The target is a Mor transcription activator domain-containing protein from Acetobacter, or possibly one domain of it. The site is a mostly helical surface with a short connecting loop, where hydrophobic side chains sit beside charged and polar ones.

Target sequence: MTISAPHTISWLVDAVGDDVALQFLESCAGQRLTVPMKADGSRLASLYGEDVARAICARHGGLHWFVPTCKSWRVAHYARMGMTVNEMAQRAGITFQGVHALLKSGGGRPPRERSVDPRQPDLF

Starting antibody Fv: VH: DVQLVESGGGLVQPGGSRKLSCAASGFTFSDYYMHWVRQAPEKGLEWVAYITPDGSLKYYADTVKGRFTISRDNPKNTLFLQMTSLRSEDTAMYYCARIYVSSSTVVGGMDVWGAGTTVTVSS VL: DIQLTQSPASLAVSLGQRVTISCRASESLTFYGFNFLQWYQQKPGQPPKLLIYAASNLESGVPARFSGSGSGTDFSLNIHPVEEDDIAMYFCQQSLNNPLTFGGGTKLEIK

The two are predicted to dock like this:
């Protein structure tokens, strides 16, 4: 089963894979990062590894970046891993009912509207 | 030789307390979800609690919430269940069990169980 | 809470026959195309042993005569051919929602 990443993070997933990208988002989702111009020797590289830092710097180097929350994509992966809906909700920072709302968009295809809704508080 | 060994069971009075331990060996303990599951004599299986690999999240059955605390000491490869305010319906064999989760794993099961430790709550 | 109803509660079959044990869930156990349903075997005086995870995946070391199927609310464990070693209780278990729940069990005997 293929779980497609939203465009806001697909470039990172392509560079480092689902697991590493998911781990990064669990640390940084919804935060603003000041991205260094270069990955080498950066705190970003020391915290998240060279490959993550290179991908982020290539995309957003020298800029402020609001890290997307990617809640639908994350919940799909948590489901693949066999987490309970209760754990999925807590890890994604949404309600139990919110997890079920993401389900309505269909298995294996995250809702695009929720990941790019500018009215979502976590998107700032 | 993956192994889980429970200890700390025994006879306890109602309202009393008991701390169970589960010693893990033969695998990387910190990579696994850990569960407590109990079975009353001649009865079915009842899930009690689970704890995430890093210990950051803990979940409980409603029947034990507020009375039982699950915890883990990853450097010592040990899982715990602190039980307080024990009741006669808590009398059971208590098993610990593990679940592995990774990017290559789909929904997993409890693939290794201990032999269990018995808690008897009786006046 | 998600209730799991197993049927039959017990059965006795001849060696070599096929057994099908049913597990029906009060709510769908299929979420994003994944099935949150496991099967366990428990022999007297022993802890449960995992047979099947995610409805249909055979656990390592479990004989190929065991198989699982189903989705949604209806799941089955199949044993064919039944051997003497299969005398046990069988439990289904859901892992989708807290509390995690087990079926009431099915006792398999050889006649």
């Amino acid at each position: 089963m293929t779980i497609s990443a939203p465009h806001t993070i697909s470039w990172l997933v392509d560079a480092v894979g689902d697991d590493v990208a998911l781990q990064f988002l669990e640390s940084c989702a919804g935060q603003r990062l000041t991205v260094p111009m270069k990955a080498d020797g950066s705190r970003l590289a020391s915290l998240y590894g060279e490959d993550v830092a290179r991908a982020i710097c290539a995309r957003h180097g020298g800029l402020h970046w609001f890290v997307p929350t990617c809640k639908s994509w994350r919940v799909a992966h948590y489901a693949r891993m066999g987490m309970t809906v209760n754990e999925m909700a807590q890890r994604a920072g949404i309600t139990f009912q919110g997890v079920h709302a993401l389900l309505k968009s269909g298995g294996g295809r995250p809702p695009r509207e929720r990941s790019v809704d500018p009215r979502q508080p976590d998107l700032f | 030789d993956v192994q889980l060994v429970e200890s700390g069971g025994g006879l306890v009075q109602p309202g009393g307390s008991r701390k169970l331990s589960c010693a893990a060996s033969g695998f990387t303990f910190s990579d696994y979800y850990m569960h407590w599951v109990r079975q009353a004599p001649e009865k079915g299986l009842e899930w009690v609690a689970y704890i995430t690999p890093d210990g950051s999240l803990k979940y409980y059955a409603d029947t034990v919430k507020g009375r039982f605390t699950i915890s883990r000491d990853n450097p010592k490869n040990t899982l715990f269940l602190q039980m307080t305010s024990l009741r006669s319906e808590d009398t059971a064999m208590y098993y610990c069990a593990r679940i592995y989760v990774s990017s290559s794993t789909v929904v997993g099961g409890m693939d290794v169980w201990g032999a269990g430790t018995t808690v008897t709550v009786s006046s | 809470d998600i209730q799991l109803t197993q049927s039959p509660a017990s059965l006795a079959v001849s060696l070599g026959q096929r057994v099908t044990i049913s597990c029906r869930a009060s709510e769908s156990l299929t979420f994003y195309g994944f099935n949150f349903l496991q099967w366990y075997q428990q022999k007297p005086g022993q802890p449960p042993k995992l047979l099947i995870y995610a409805a249909s995946n055979l656990e390592s070391g479990v004989p190929a005569r065991f198989s699982g199927s189903g989705s949604g609310t209806d799941f089955s464990l199949n044993i064919h051919p039944v051997e003497e070693d299969d005398i046990a209780m069988y439990f289904c278990q859901q892992s989708l929602n807290n509390p995690l729940t087990f079926g009431g069990g099915t006792k398999l005997e050889i006649k």

Every structure and binding outcome here is computed, and nothing has been measured. Numbering runs sequentially along each chain, without an antibody numbering scheme. Antibody residues are marked heavy or light, and the rest are the target's. Each design is compared with its parent, the best one so far.

Is heavy V107S with light Y32M + F34Q + F36W an upgrade over the starting design? No, it's predicted to be a large downgrade. In the parent, light Tyr32, Phe34 and Phe36 of CDR-L1 cover the patch around Ala79, while heavy Val107 bonds backbone to backbone with Arg80. The variant has no reliable pose. Removing two rings and enlarging another may spoil the fit.

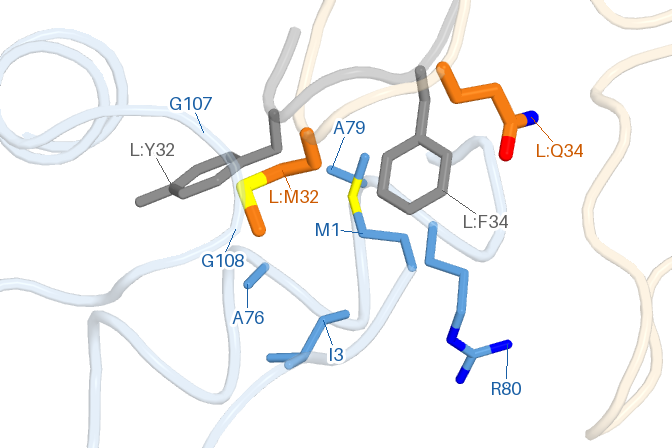
Light Y32M + F34Q overlaid on the parent's pose near Ala76, Ala79 and Arg80, with old side chains gray, new ones orange and target residues blue. In every panel, a dashed line is a polar contact in that particular model; some don't hold up in repeat predictions, and the text doesn't count them.

What's the predicted effect of heavy Y33G with light S95G + L100D on binding? Negative, strongly so. Heavy Tyr33 in CDR-H1 hydrogen-bonds to Glu87, which glycine has no side chain to reach, while light Ser95 and Leu100 only graze the target. No dependable pose emerges, so losing the tyrosine is a plausible but unproven cause.

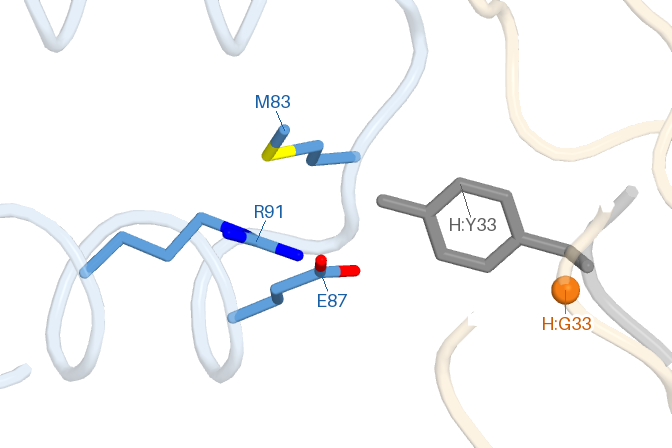
Heavy Y33G overlaid on the parent's pose, with Met83, Glu87 and Arg91.

So if I introduce heavy G108R with light F31L + Y32F, does binding go down? No, it's predicted to go up, and this becomes the parent. Light Leu31 keeps only Leu103 from the phenylalanine's broad hydrophobic footprint. Light Phe32 retains Ala76 and Leu103, leaves Ala79 and Gly108, and reaches Ile3. Heavy position 108 has no steady contact either way. The contacts don't readily explain the gain.

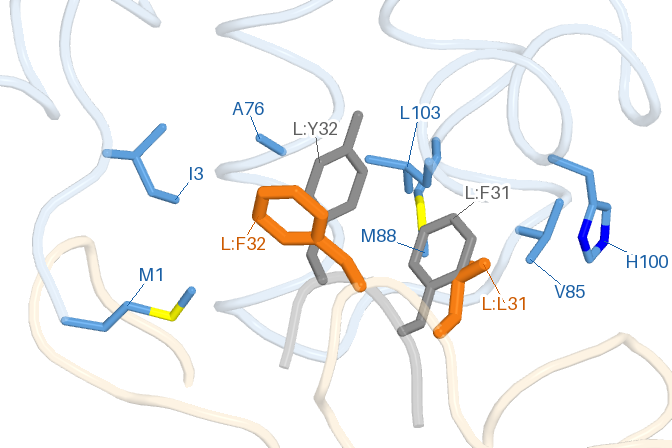
Light F31L + Y32F with Ile3, Ala76, Met88 and Leu103.

Is the interaction likely to be reinforced by light L31N + S95T + L96T? No, it's predicted to be undermined. Light Asn31 still meets Leu103, but a polar amide probably suits that greasy neighbor less well. In CDR-L3, light Thr96 keeps the backbone bond to Val85 but loses the leucine's packing there, and light position 95 remains marginal.

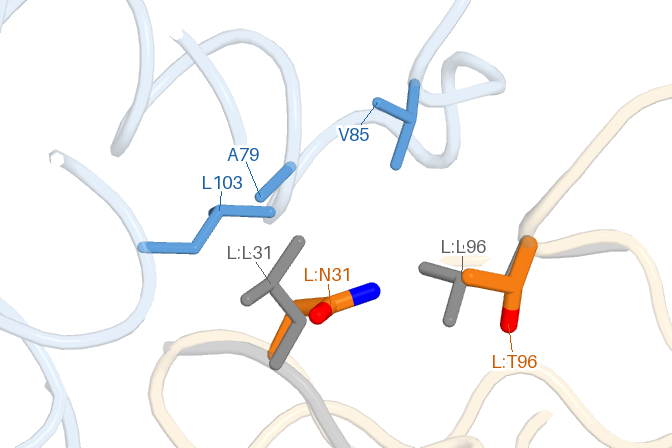
Light L31N + L96T near Ala79, Val85 and Leu103, with the parent overlaid on the new pose.

Is heavy Y100P + S103I with light L31F + N98D an upgrade? No, it's a predicted downgrade. Light Phe31 regains a broad hydrophobic footprint and heavy Ile103 keeps the serine's contacts, but light Asp98 loses Thr84. Heavy Val101 also leaves Met81, and heavy Thr105 loses its bond to Arg80. Heavy Pro100 has no steady contact itself, though it may reshape CDR-H3.

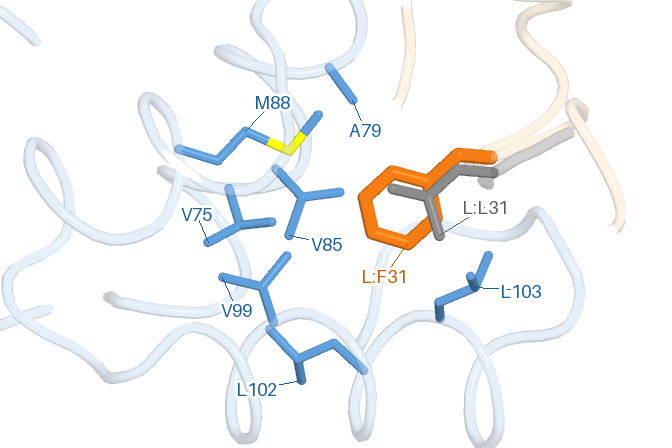
Light L31F among Val75, Ala79, Met88, Val99 and Leu103.

What's the expected effect of heavy S103K + S104W + V106W with light F34D? Sharply negative. All four parent residues lie at or near Arg80, and the variant can't be placed with confidence. Two tryptophans may crowd this spot, while aspartate removes a ring that rests against Met1, Ala79 and Arg80.

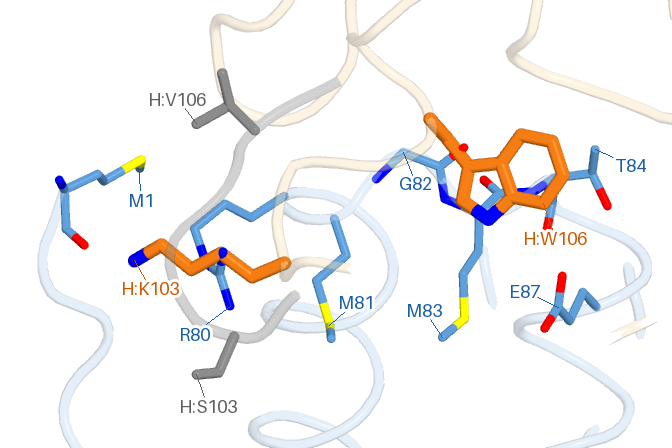
Heavy S103K + V106W overlaid on the parent's pose, with Arg80, Met81 and Gly82.

If I introduce heavy Y59F with light F36L + L96P, does binding go down? Yes, predicted binding drops steeply, with no trustworthy pose. Heavy Phe59 lacks the hydroxyl that bonds to Gln90, and light Leu36 lacks the ring that meets Ala79, Gly82 and Met88. Light Pro96 could also distort the backbone that bonds to Val85.

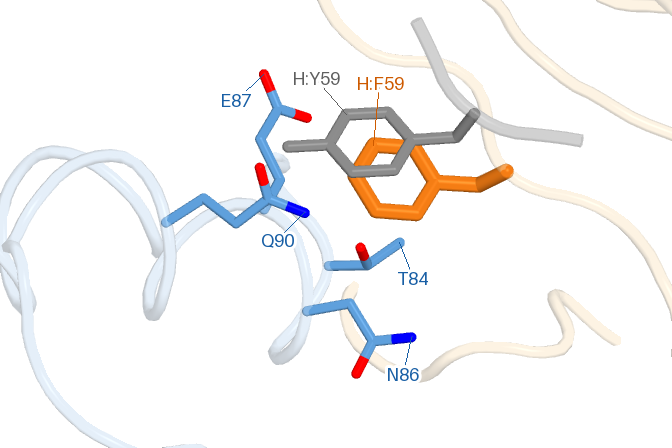
Heavy Y59F with Asn86, Glu87 and Gln90.

Is the interaction likely to be reinforced by heavy I99K + S103F with light S95Q + L96R? Yes, the prediction is that it's reinforced, and we have a new parent. Heavy Phe103 keeps the serine's Asp19 contact and backbone bond to Arg80 while adding Asp18 and His77. Light Gln95 hydrogen-bonds to the backbone of Gly82, which the shorter serine only brushes. Either gain could matter. Light Arg96 gives up packing against Val85 but keeps the backbone bond, and heavy position 99 still has no steady contact.

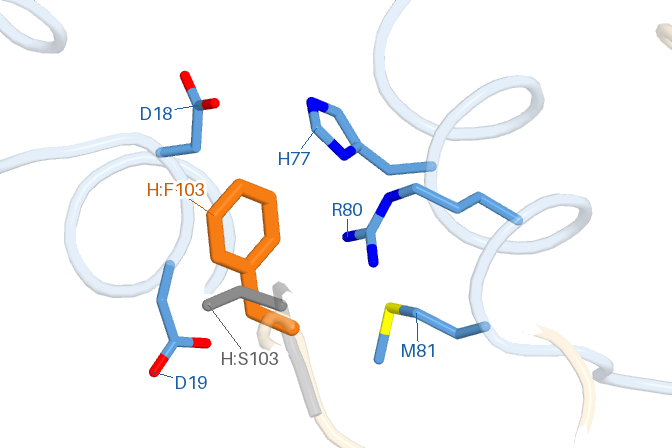
Heavy S103F with Asp18, Asp19, His77 and Arg80.

Is heavy S104P + V107N with light F34Y + N98Y an upgrade? No, it's computed to be a major downgrade, without a convincing pose. The parent's CDR-H3 holds Arg80 through backbone bonds, including that of heavy Val107, and proline or asparagine could disturb this geometry. The light replacements also alter residues touching Arg80 and Asn86, so the cause stays open.

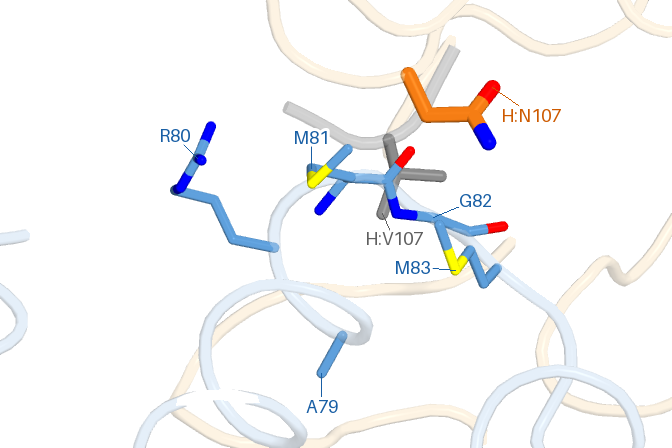
Heavy V107N overlaid on the parent's pose, with Arg80, Met81 and Gly82.

What's the predicted effect of heavy P53Q + Y100D with light F34Y? Positive, so this design takes over as parent. Light Tyr34 stays against Arg80 and trades Met1 for Ala79. Neither heavy position touches the target steadily, before or after, yet heavy Tyr33 gains a hydrogen bond to Arg91 and heavy Val101 reaches Met83, perhaps through small loop shifts. Light F34Y is also in the previous design, a reminder that a group's fate doesn't settle each member's worth.

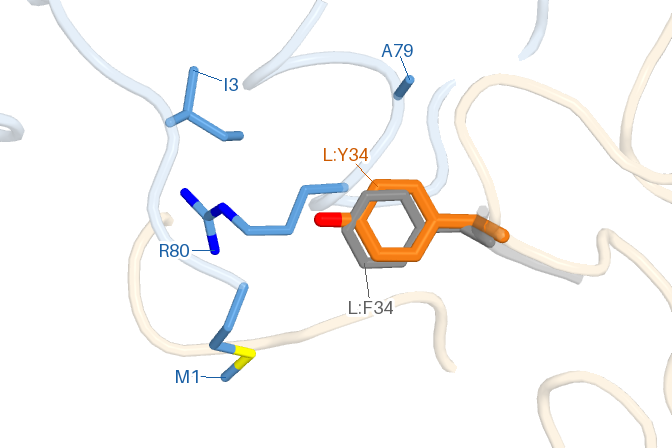
Light F34Y with Met1, Ile3, Ala79 and Arg80.

So if I introduce heavy L57M with light F36M + N98Y, does binding go down? Yes, it's expected to drop. Heavy Met57 keeps the leucine's contacts with Glu87, Gln90 and Arg91. Light Met36, however, loses Gly82 and Met88, and light Tyr98 loses Thr84, hydrogen bond included. A flat ring and a small amide may fit those two spots better.

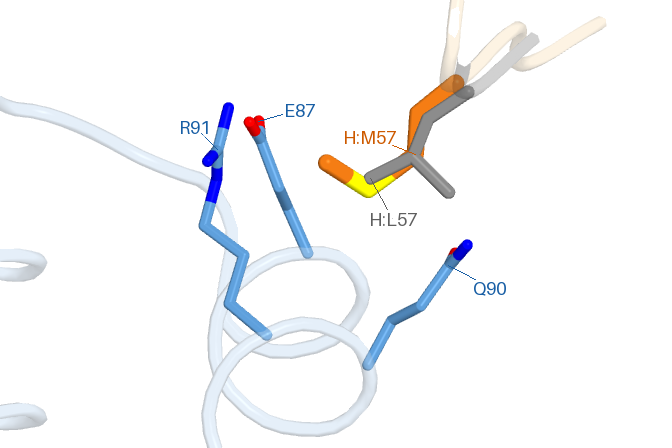
Heavy L57M with Glu87, Gln90 and Arg91.

Is the interaction likely to be reinforced by light R96Q + N97L + N98Y? No, as modelled it's undermined. Light Gln96 preserves the backbone bond to Val85, and light Leu97 adds Val85 to the existing Phe96 contact. Light Tyr98 again gives up Thr84, which may outweigh the extra packing.

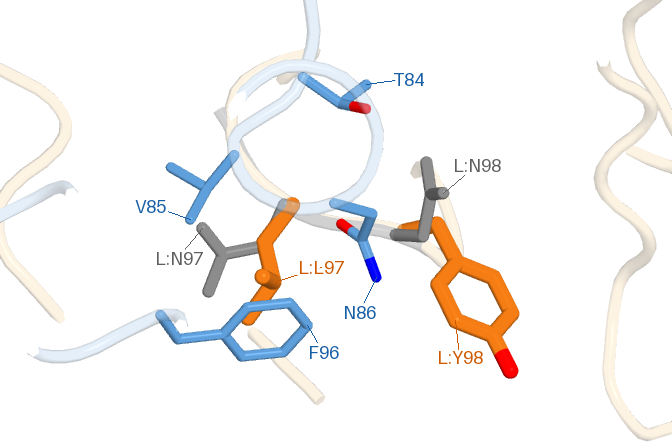
Light N97L + N98Y with Thr84, Val85, Asn86 and Phe96.

Is heavy L57I + S102A + F103V an upgrade? No, it's predicted to be a sideways move, and the parent stays. Heavy Val103 swaps Leu22 and His77 for Met81, heavy Ile57 loses Glu87, and heavy position 102 still only skims Met81. Heavy Thr105 loses its Arg80 bond, but heavy Tyr59 gains bonds to the backbone of Asn86 and Glu87, so gains and losses may cancel.

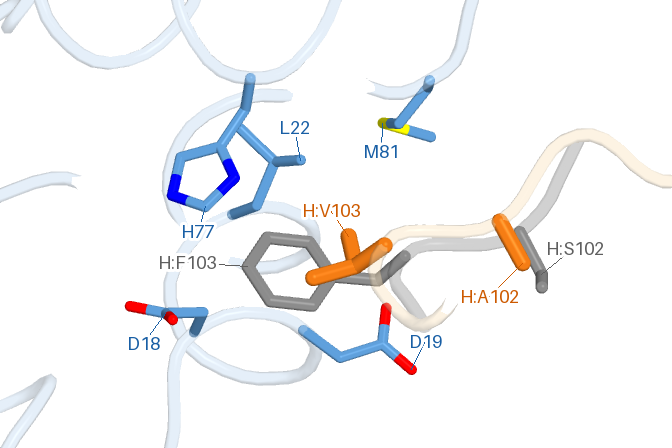
Heavy S102A + F103V near Asp19, Leu22, His77 and Met81, with the parent overlaid on the new pose.

What's the computed effect of heavy F103K + V106I with light F36L + N98D? Heavily negative. Heavy Lys103 trades Asp18 and His77 for Gln23 and Met81, and shows no salt bridge despite touching Asp19. Heavy Ile106 stays on Arg80. Light Leu36 loses Ala79 and Met88, while light Asp98 holds Thr84 but loses Asn86. These combined losses probably contribute.

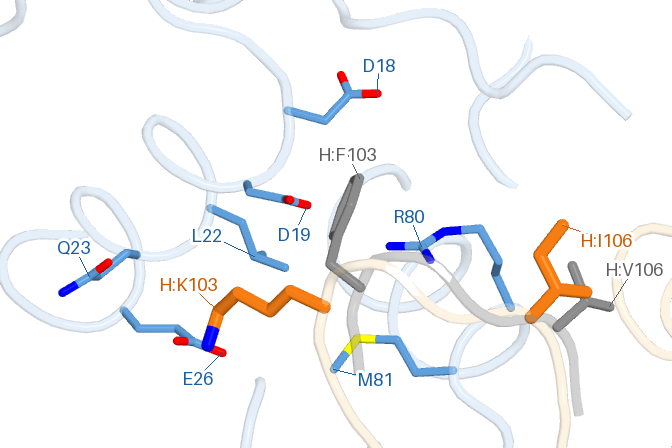
Heavy F103K + V106I with Asp19, Leu22, Gln23, Arg80 and Met81.

The best design overall carries heavy P53Q + I99K + Y100D + S103F + G108R and light F31L + Y32F + F34Y + S95Q + L96R. It is predicted to bind far better than the start, with a confidently modelled interface.

Final sequence: VH: DVQLVESGGGLVQPGGSRKLSCAASGFTFSDYYMHWVRQAPEKGLEWVAYITQDGSLKYYADTVKGRFTISRDNPKNTLFLQMTSLRSEDTAMYYCARKDVSFSTVVRGMDVWGAGTTVTVSS VL: DIQLTQSPASLAVSLGQRVTISCRASESLTLFGYNFLQWYQQKPGQPPKLLIYAASNLESGVPARFSGSGSGTDFSLNIHPVEEDDIAMYFCQQQRNNPLTFGGGTKLEIK

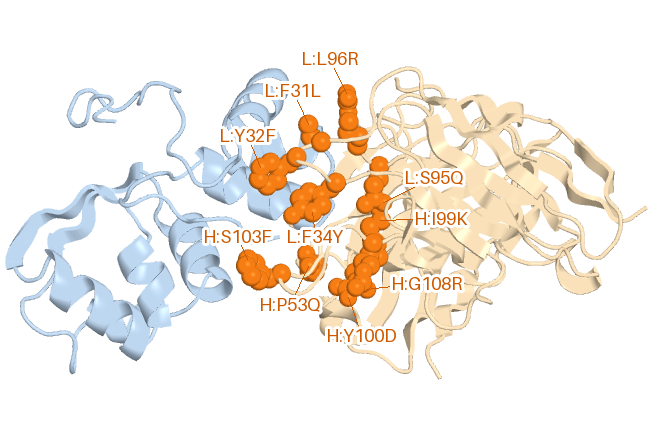
The final complex, with the target pale blue, the antibody pale orange and side chains that differ from the start as orange spheres.

What does this target want? Replacements always come in groups here, so individual preferences are inferences. The predictions favor a largely hydrophobic CDR-L1 over Ala76, Ala79, Met88 and Leu103, with leucine at light 31 and aromatic rings at light 32, 34 and 36. They favor a CDR-H3 whose backbone holds Arg80 through heavy 103, 105 and 107. Phenylalanine suits heavy 103, though a design with valine does about as well.

From Gly82 to Arg91, the favored chemistry is more polar. Light Gln95 and Asn98 supply amides, heavy Tyr33, Tyr50 and Tyr59 supply rings and hydrogen bonds, and light 96 holds Val85 through its backbone with a variety of side chains.

The predictions go against every design that replaces light Phe36 or Asn98. They also disfavor designs that strip rings from heavy 33 or light 34, replace heavy Val107, put lysine at heavy 103, or introduce proline into either CDR3.